User: The target is a 2Fe-2S ferredoxin-type domain-containing protein from Acidobacteriota: MAAPTTLFRPFTRLVKITILGKEFEVPENNPLLRCFQYLAPEAISYGRFCWNGECQSCRISFDLGDESASRAAISCKLMVQDGMRINGLTSEIRYGLRTLDLPKADE

The starting nanobody, numbered sequentially, is: EVQLAESGGGLVEPGGSLRLSCAASGRISKIITMGWGRQAPGKQRELVATILSKDMLYYVDSVKGRFTISRDNAKNTVYLQMNSLKPEDTAVYYCNALAIISSGRATTSWGQGTQVTVSS

Advisor: All structures and effects here come from computed predictions, not measurements.

User: The first step is T33A/M56N. The binder's Thr33 touches the target's Tyr38 and hydrogen-bonds to its backbone, while Met56 meets the target's Gln37 and Pro41. What happens?

Advisor: The pair ranks far lower and is dropped. No reliable pose emerges, so neither mutation can be singled out.

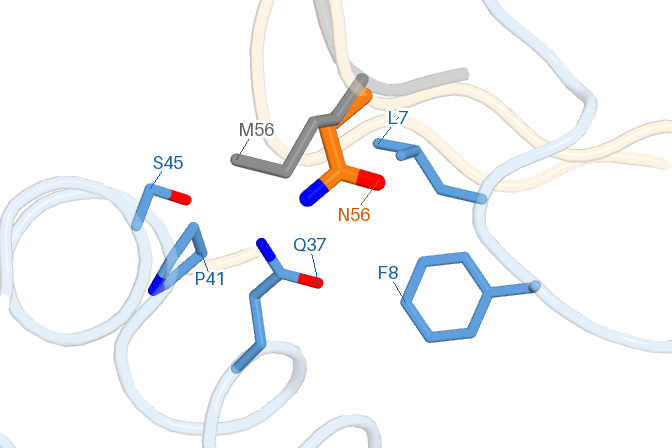
M56N overlaid on the earlier pose near Gln37 and Pro41, with the old side chain gray, the new orange and target residues blue. Only one of the repeated predictions is pictured each time, with dashes for its possible hydrogen bonds; the text follows the consensus of the predictions, so the two can differ.

User: And L52R/L98W? Leu52 rests against the target's Phe8, Tyr38 and Pro41, and Leu98 against its Leu39.

Advisor: This is predicted to be very damaging, with no dependable placement. Charge or extra bulk may suit these nonpolar contacts poorly.

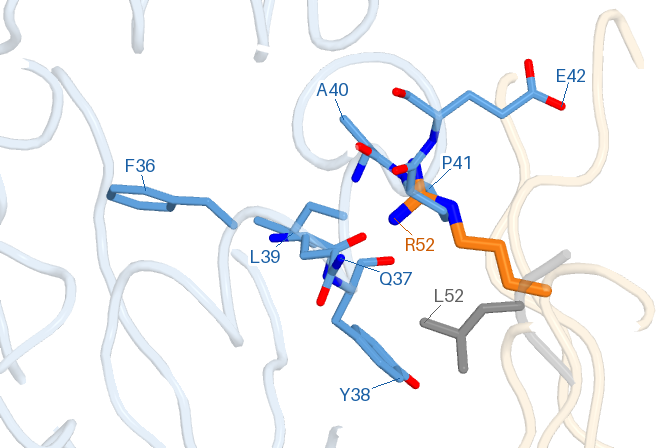
L52R overlaid on the earlier pose near target Tyr38 and Pro41.

User: What about L57F/Y58W? Leu57 touches the target's Thr5. Tyr58 lies along its Phe8, Pro10 and Phe11, hydrogen-bonding to the Phe11 backbone.

Advisor: It ranks far lower. The pose is uncertain, though larger rings might crowd this target loop.

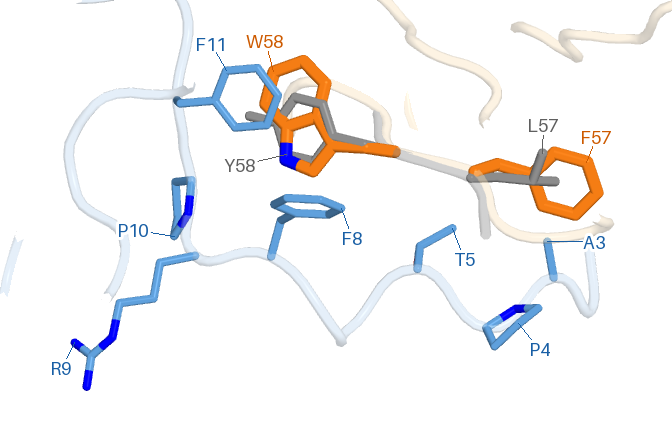
L57F/Y58W overlaid on the earlier pose near target Thr5, Phe8 and Phe11.

User: T33K/L52R changes two neighbors of the target's Tyr38. How does it fare?

Advisor: It is expected to hurt badly and gives no trustworthy pose. Long, charged side chains plausibly fit poorly beside that ring. The starting design stays.

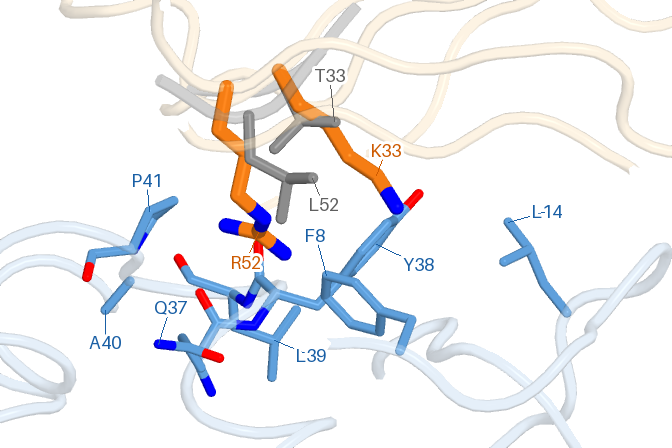
T33K/L52R overlaid on the earlier pose near target Tyr38 and Pro41.

User: Next is M56Q/L57A, where Met56 contacts the target's Gln37 and Pro41, and Leu57 its Thr5.

Advisor: That ranks lower and is set aside. Gln56 shifts to the target's Thr5, hydrogen-bonding to its backbone, and Ala57 makes no lasting contact. The new bond apparently cannot replace the lost packing.

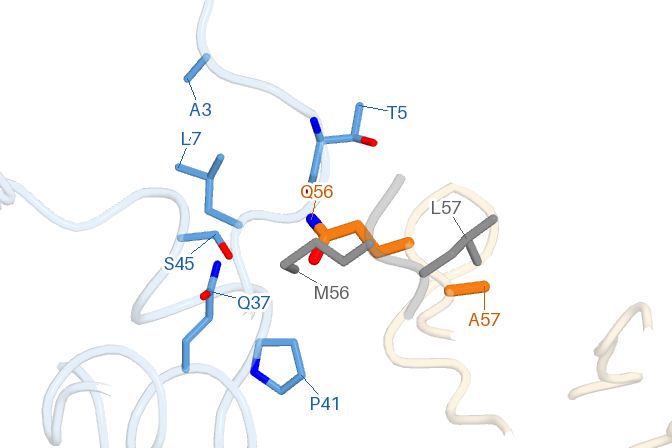
M56Q/L57A near target Thr5, Gln37 and Pro41.

User: How about K54N/G104N? Lys54 has no stable contact, and Gly104 only grazes the target's Thr99 and Asp101.

Advisor: The pair is predicted to be advantageous and becomes the best design so far. Asn54 touches the target's Pro41 and Glu42 and hydrogen-bonds to Ser45, while Asn104 reaches Asp101. The binder's Lys30 also gains a salt bridge to target Glu42. Short amides seem to suit these polar edges, though the credit is shared.

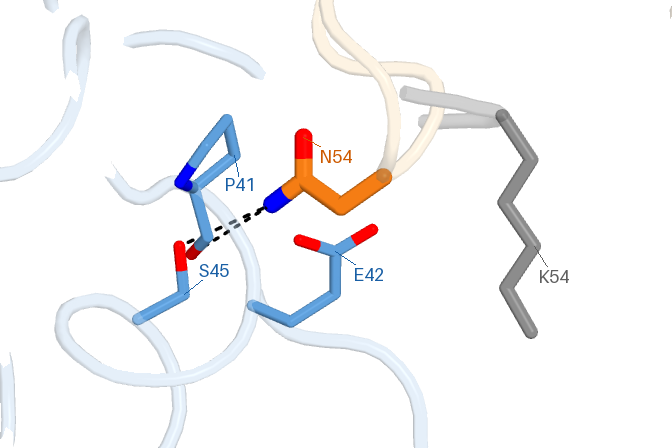
K54N near target Pro41, Glu42 and Ser45, with the old binder overlaid on the new pose.

User: Then comes I32N/L98F. Ile32 now touches the target's Leu39 and Pro41, and Leu98 its Tyr38 and Leu39.

Advisor: This ranks higher, and both mutations carry forward. Asn32 still meets the target's Pro41 and adds a hydrogen bond to the Leu39 backbone. Phe98, in CDR3, settles against the target's Phe24, Leu39 and Leu100. An amide satisfying the backbone and a ring covering a hydrophobic patch could both contribute.

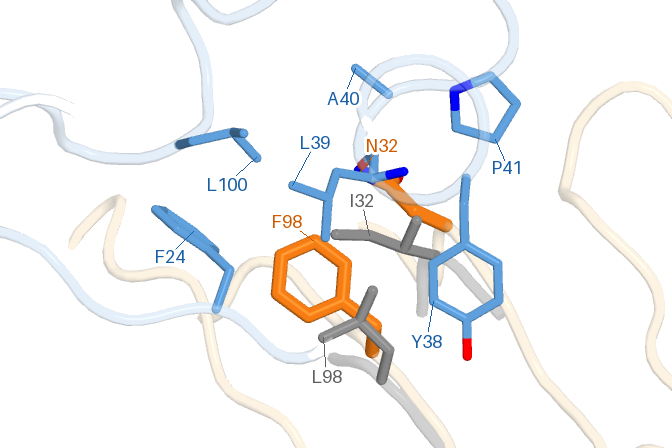
I32N/L98F near target Phe24, Leu39, Pro41 and Leu100.

User: What does D55Q/F98Y do? Asp55 has no persistent contact, and Phe98 occupies that hydrophobic patch.

Advisor: It is expected to hurt considerably, so Asp55 and Phe98 stay. Gln55 finds no partner, and Tyr98 keeps the target's Leu39 and Leu100 but loses Phe24. The hydroxyl may be unwelcome there, although an indirect effect of Gln55 is possible.

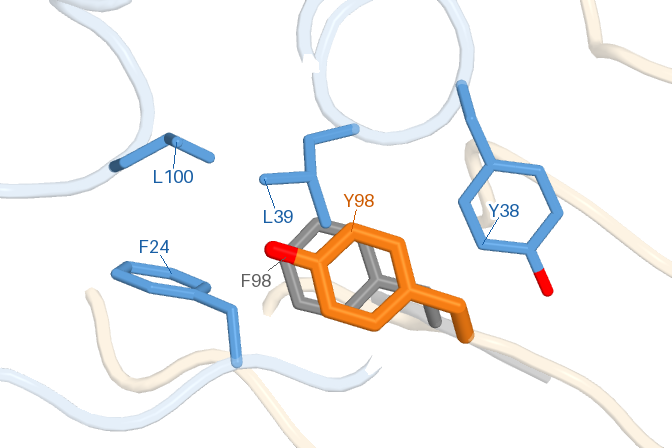
F98Y near target Phe24, Leu39 and Leu100.

User: And L57V/N96Y? Leu57 no longer holds a contact, and Asn96 just brushes the target's Leu14 and Tyr38.

Advisor: The pair is predicted to be tolerated, ranking about level, and is not adopted. Val57 makes a backbone hydrogen bond to the target's Thr6, while Tyr96 only skims Tyr38. Both side chains seem peripheral.

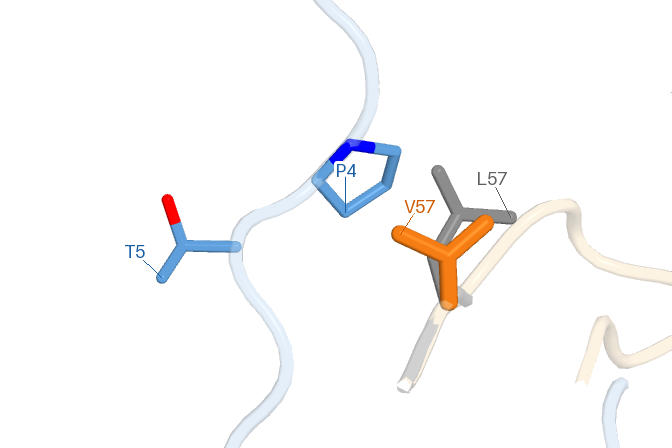
L57V near target Pro4 and Thr5.

User: Next is N54K/M56F. Asn54 engages the target's Pro41 and Ser45, and Met56 now lies among its Leu7, Phe8, Arg34 and Gln37.

Advisor: The variant ranks far below the best design so far. Lys54 loses its contacts, Phe56 hardly reaches the target's Ser45, and the binder's Ser53 loses a hydrogen bond to target Glu42. A rigid ring may not fit where flexible methionine does.

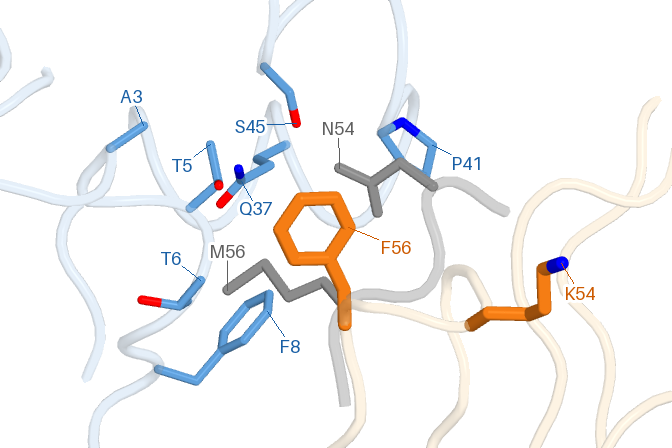
N54K/M56F near target Phe8, Gln37, Pro41 and Ser45.

User: What of L52R/Y58A? Leu52 touches the target's Phe8, Gln37, Tyr38 and Pro41, and Tyr58 its Phe8, Pro10 and Phe11.

Advisor: Heavy damage is predicted, and the binder sits differently. Arg52 hydrogen-bonds to the target's Thr6 and Phe8 backbone, while Ala58 moves against Phe11, Thr12 and Leu14. The original CDR2 side chains probably help fix the orientation.

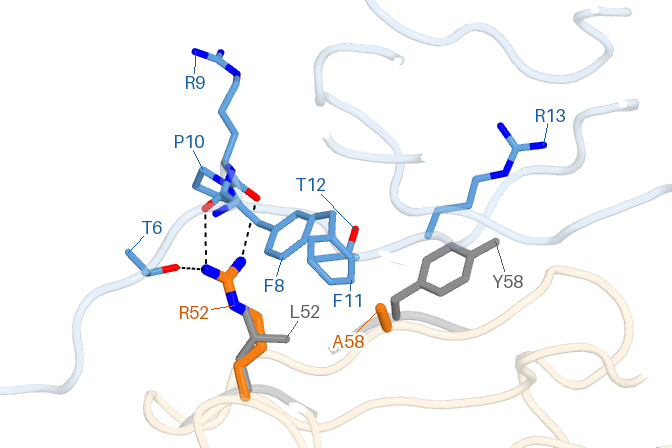
L52R/Y58A near target Thr6, Phe8 and Phe11, with the old binder overlaid on the new pose.

User: Now T33A/L57I. Thr33 still touches the target's Tyr38 and bonds to its backbone, and Leu57 has no regular partner.

Advisor: This is expected to help and becomes the best design so far. Ala33 keeps the Tyr38 contact without the hydrogen bond, and Ile57 stays unengaged. Elsewhere, the binder's Asn104 regains target Asp101 and its Thr108 meets target Glu25. The local contacts do not explain the gain, but Thr33's bond appears dispensable in this background.

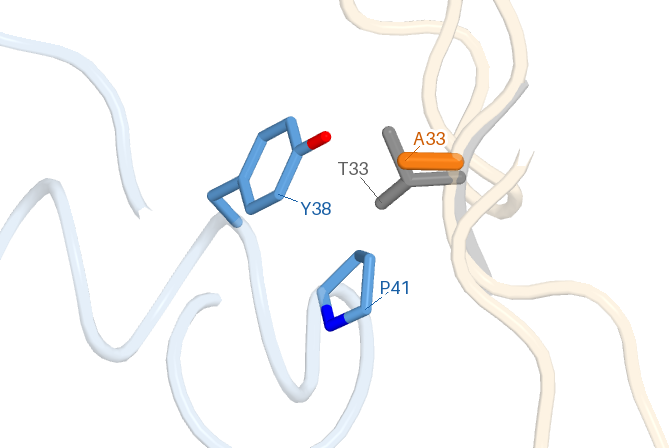
T33A near target Tyr38 and Pro41.

User: How does M56N/N104G compare? Met56 contacts the target's Leu7, Phe8 and Gln37, and Asn104 its Asp101.

Advisor: It ranks lower and is discarded. Asn56 only brushes the target's Thr5, and Gly104 scarcely reaches Thr99 and Asp101. Both seem too short to preserve the earlier contacts.

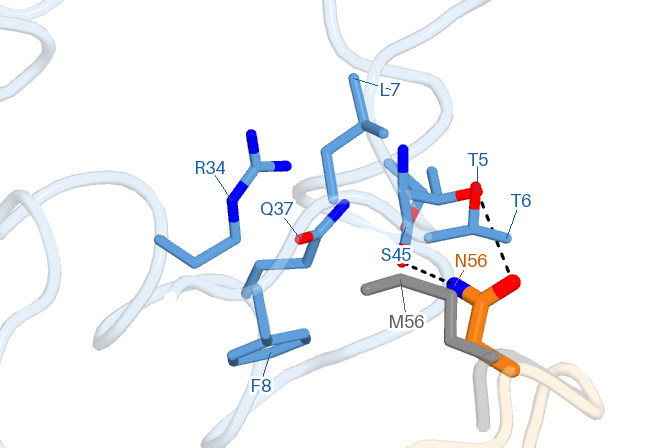
M56N near target Leu7, Phe8 and Gln37.

User: And L52I/Y58Q? Leu52 meets the target's Phe8, Tyr38 and Pro41, while Tyr58 covers its Phe8, Pro10 and Phe11 and bonds to the Phe11 backbone.

Advisor: A large drop in rank follows. Ile52 keeps the same neighbors, and Gln58 still lines the loop but lacks the hydrogen bond. The binder's Phe98 also trades target Leu100 for Tyr38. Losing tyrosine's ring and bond may matter, as may isoleucine's different shape.

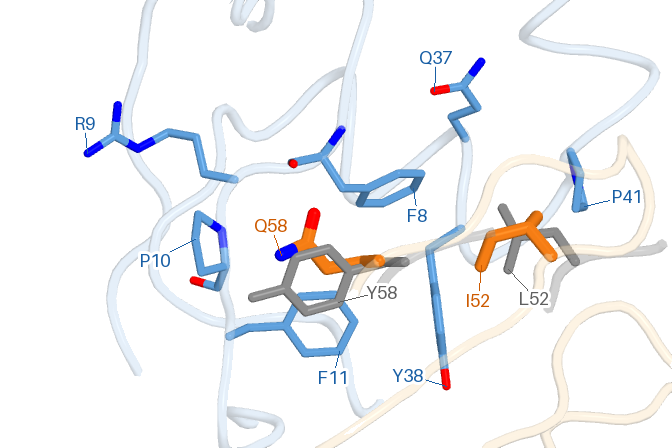
L52I/Y58Q near target Phe8, Pro10, Phe11 and Tyr38.

User: What about L52I/N96P? Leu52 has those same partners, and Asn96 lightly touches the target's Leu14 and Tyr38.

Advisor: This is predicted to be severely damaging, and no convincing pose forms. Proline could distort the base of CDR3, but Ile52 may also contribute.

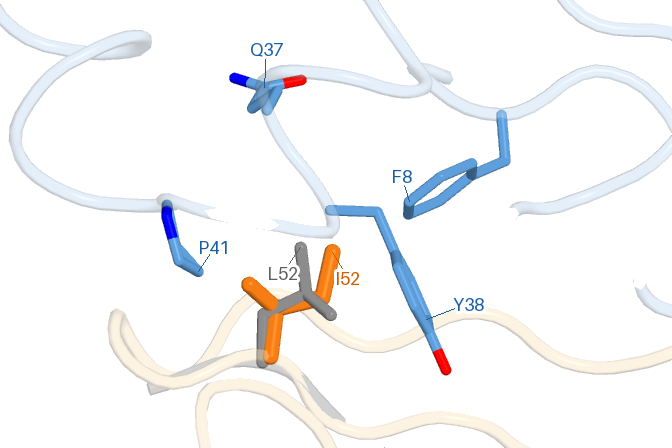
L52I overlaid on the earlier pose near target Phe8, Tyr38 and Pro41.

User: Consider N32L/F98L. Asn32 bonds to the target's Leu39 backbone, and Phe98 contacts its Phe24, Leu39 and Leu100.

Advisor: It ranks much lower, without a reliable pose. Leucines cannot supply the side-chain hydrogen bond or the ring's broad surface, which may explain the loss.

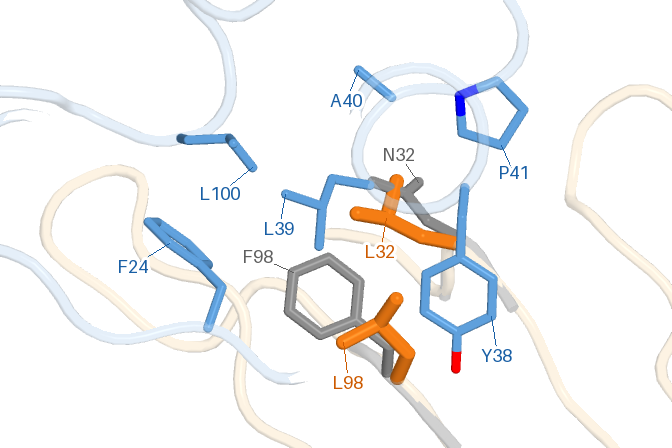
N32L/F98L overlaid on the earlier pose near target Phe24, Leu39 and Leu100.

User: And K30N/N32I? Lys30 forms a salt bridge with the target's Glu42, and Asn32 engages its Leu39 and Pro41.

Advisor: The pair is expected to hurt greatly, leaving the placement uncertain. Earlier designs accommodate Ile32, so the cause may be the lost charge or the removal of both polar links from CDR1.

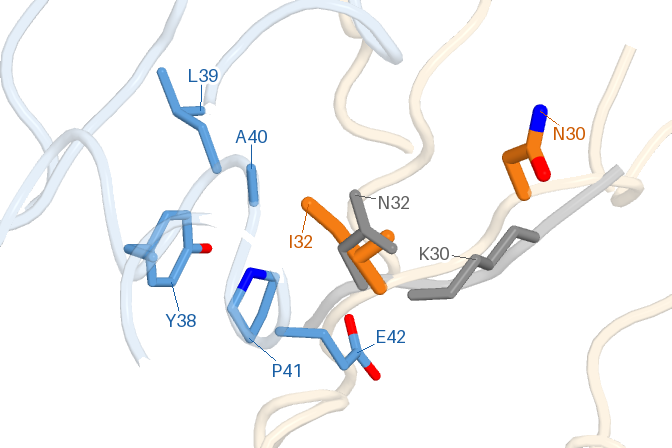
K30N/N32I overlaid on the earlier pose near target Leu39, Pro41 and Glu42.

User: Which design is best overall, and what does this target want?

Advisor: The best carries I32N/T33A/K54N/L57I/L98F/G104N and ranks far above the start, with a confidently predicted interface: EVQLAESGGGLVEPGGSLRLSCAASGRISKINAMGWGRQAPGKQRELVATILSNDMIYYVDSVKGRFTISRDNAKNTVYLQMNSLKPEDTAVYYCNAFAIISSNRATTSWGQGTQVTVSS

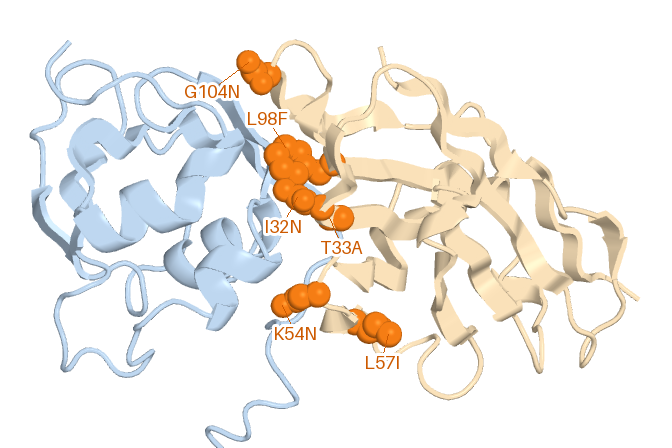
The final complex, with the target pale blue, the binder pale orange and side chains that differ from the start as orange spheres.

The predictions favor nonpolar side chains at the center: Leu52 against the target's Phe8, Tyr38 and Pro41, small Ala33 beside Tyr38, flexible Met56 against Leu7, Phe8 and Gln37, and Phe98 over Phe24, Leu39 and Leu100. The binder's Tyr58 and framework Leu47 hold the target's stretch around Phe11 through packing and hydrogen bonds to its backbone.

Around that center, they favor polar partners: Lys30 for the target's Glu42, Asn32 for its Leu39 backbone, Asn54 for its Ser45 and Asn104 near its Asp101. Binder position 57 appears more permissive.

Because the mutations come in pairs, individual effects remain inferences. The predictions nonetheless argue against positive charge at binder positions 33 and 52, replacing Met56 or Tyr58, proline at 96, and tyrosine or tryptophan at 98.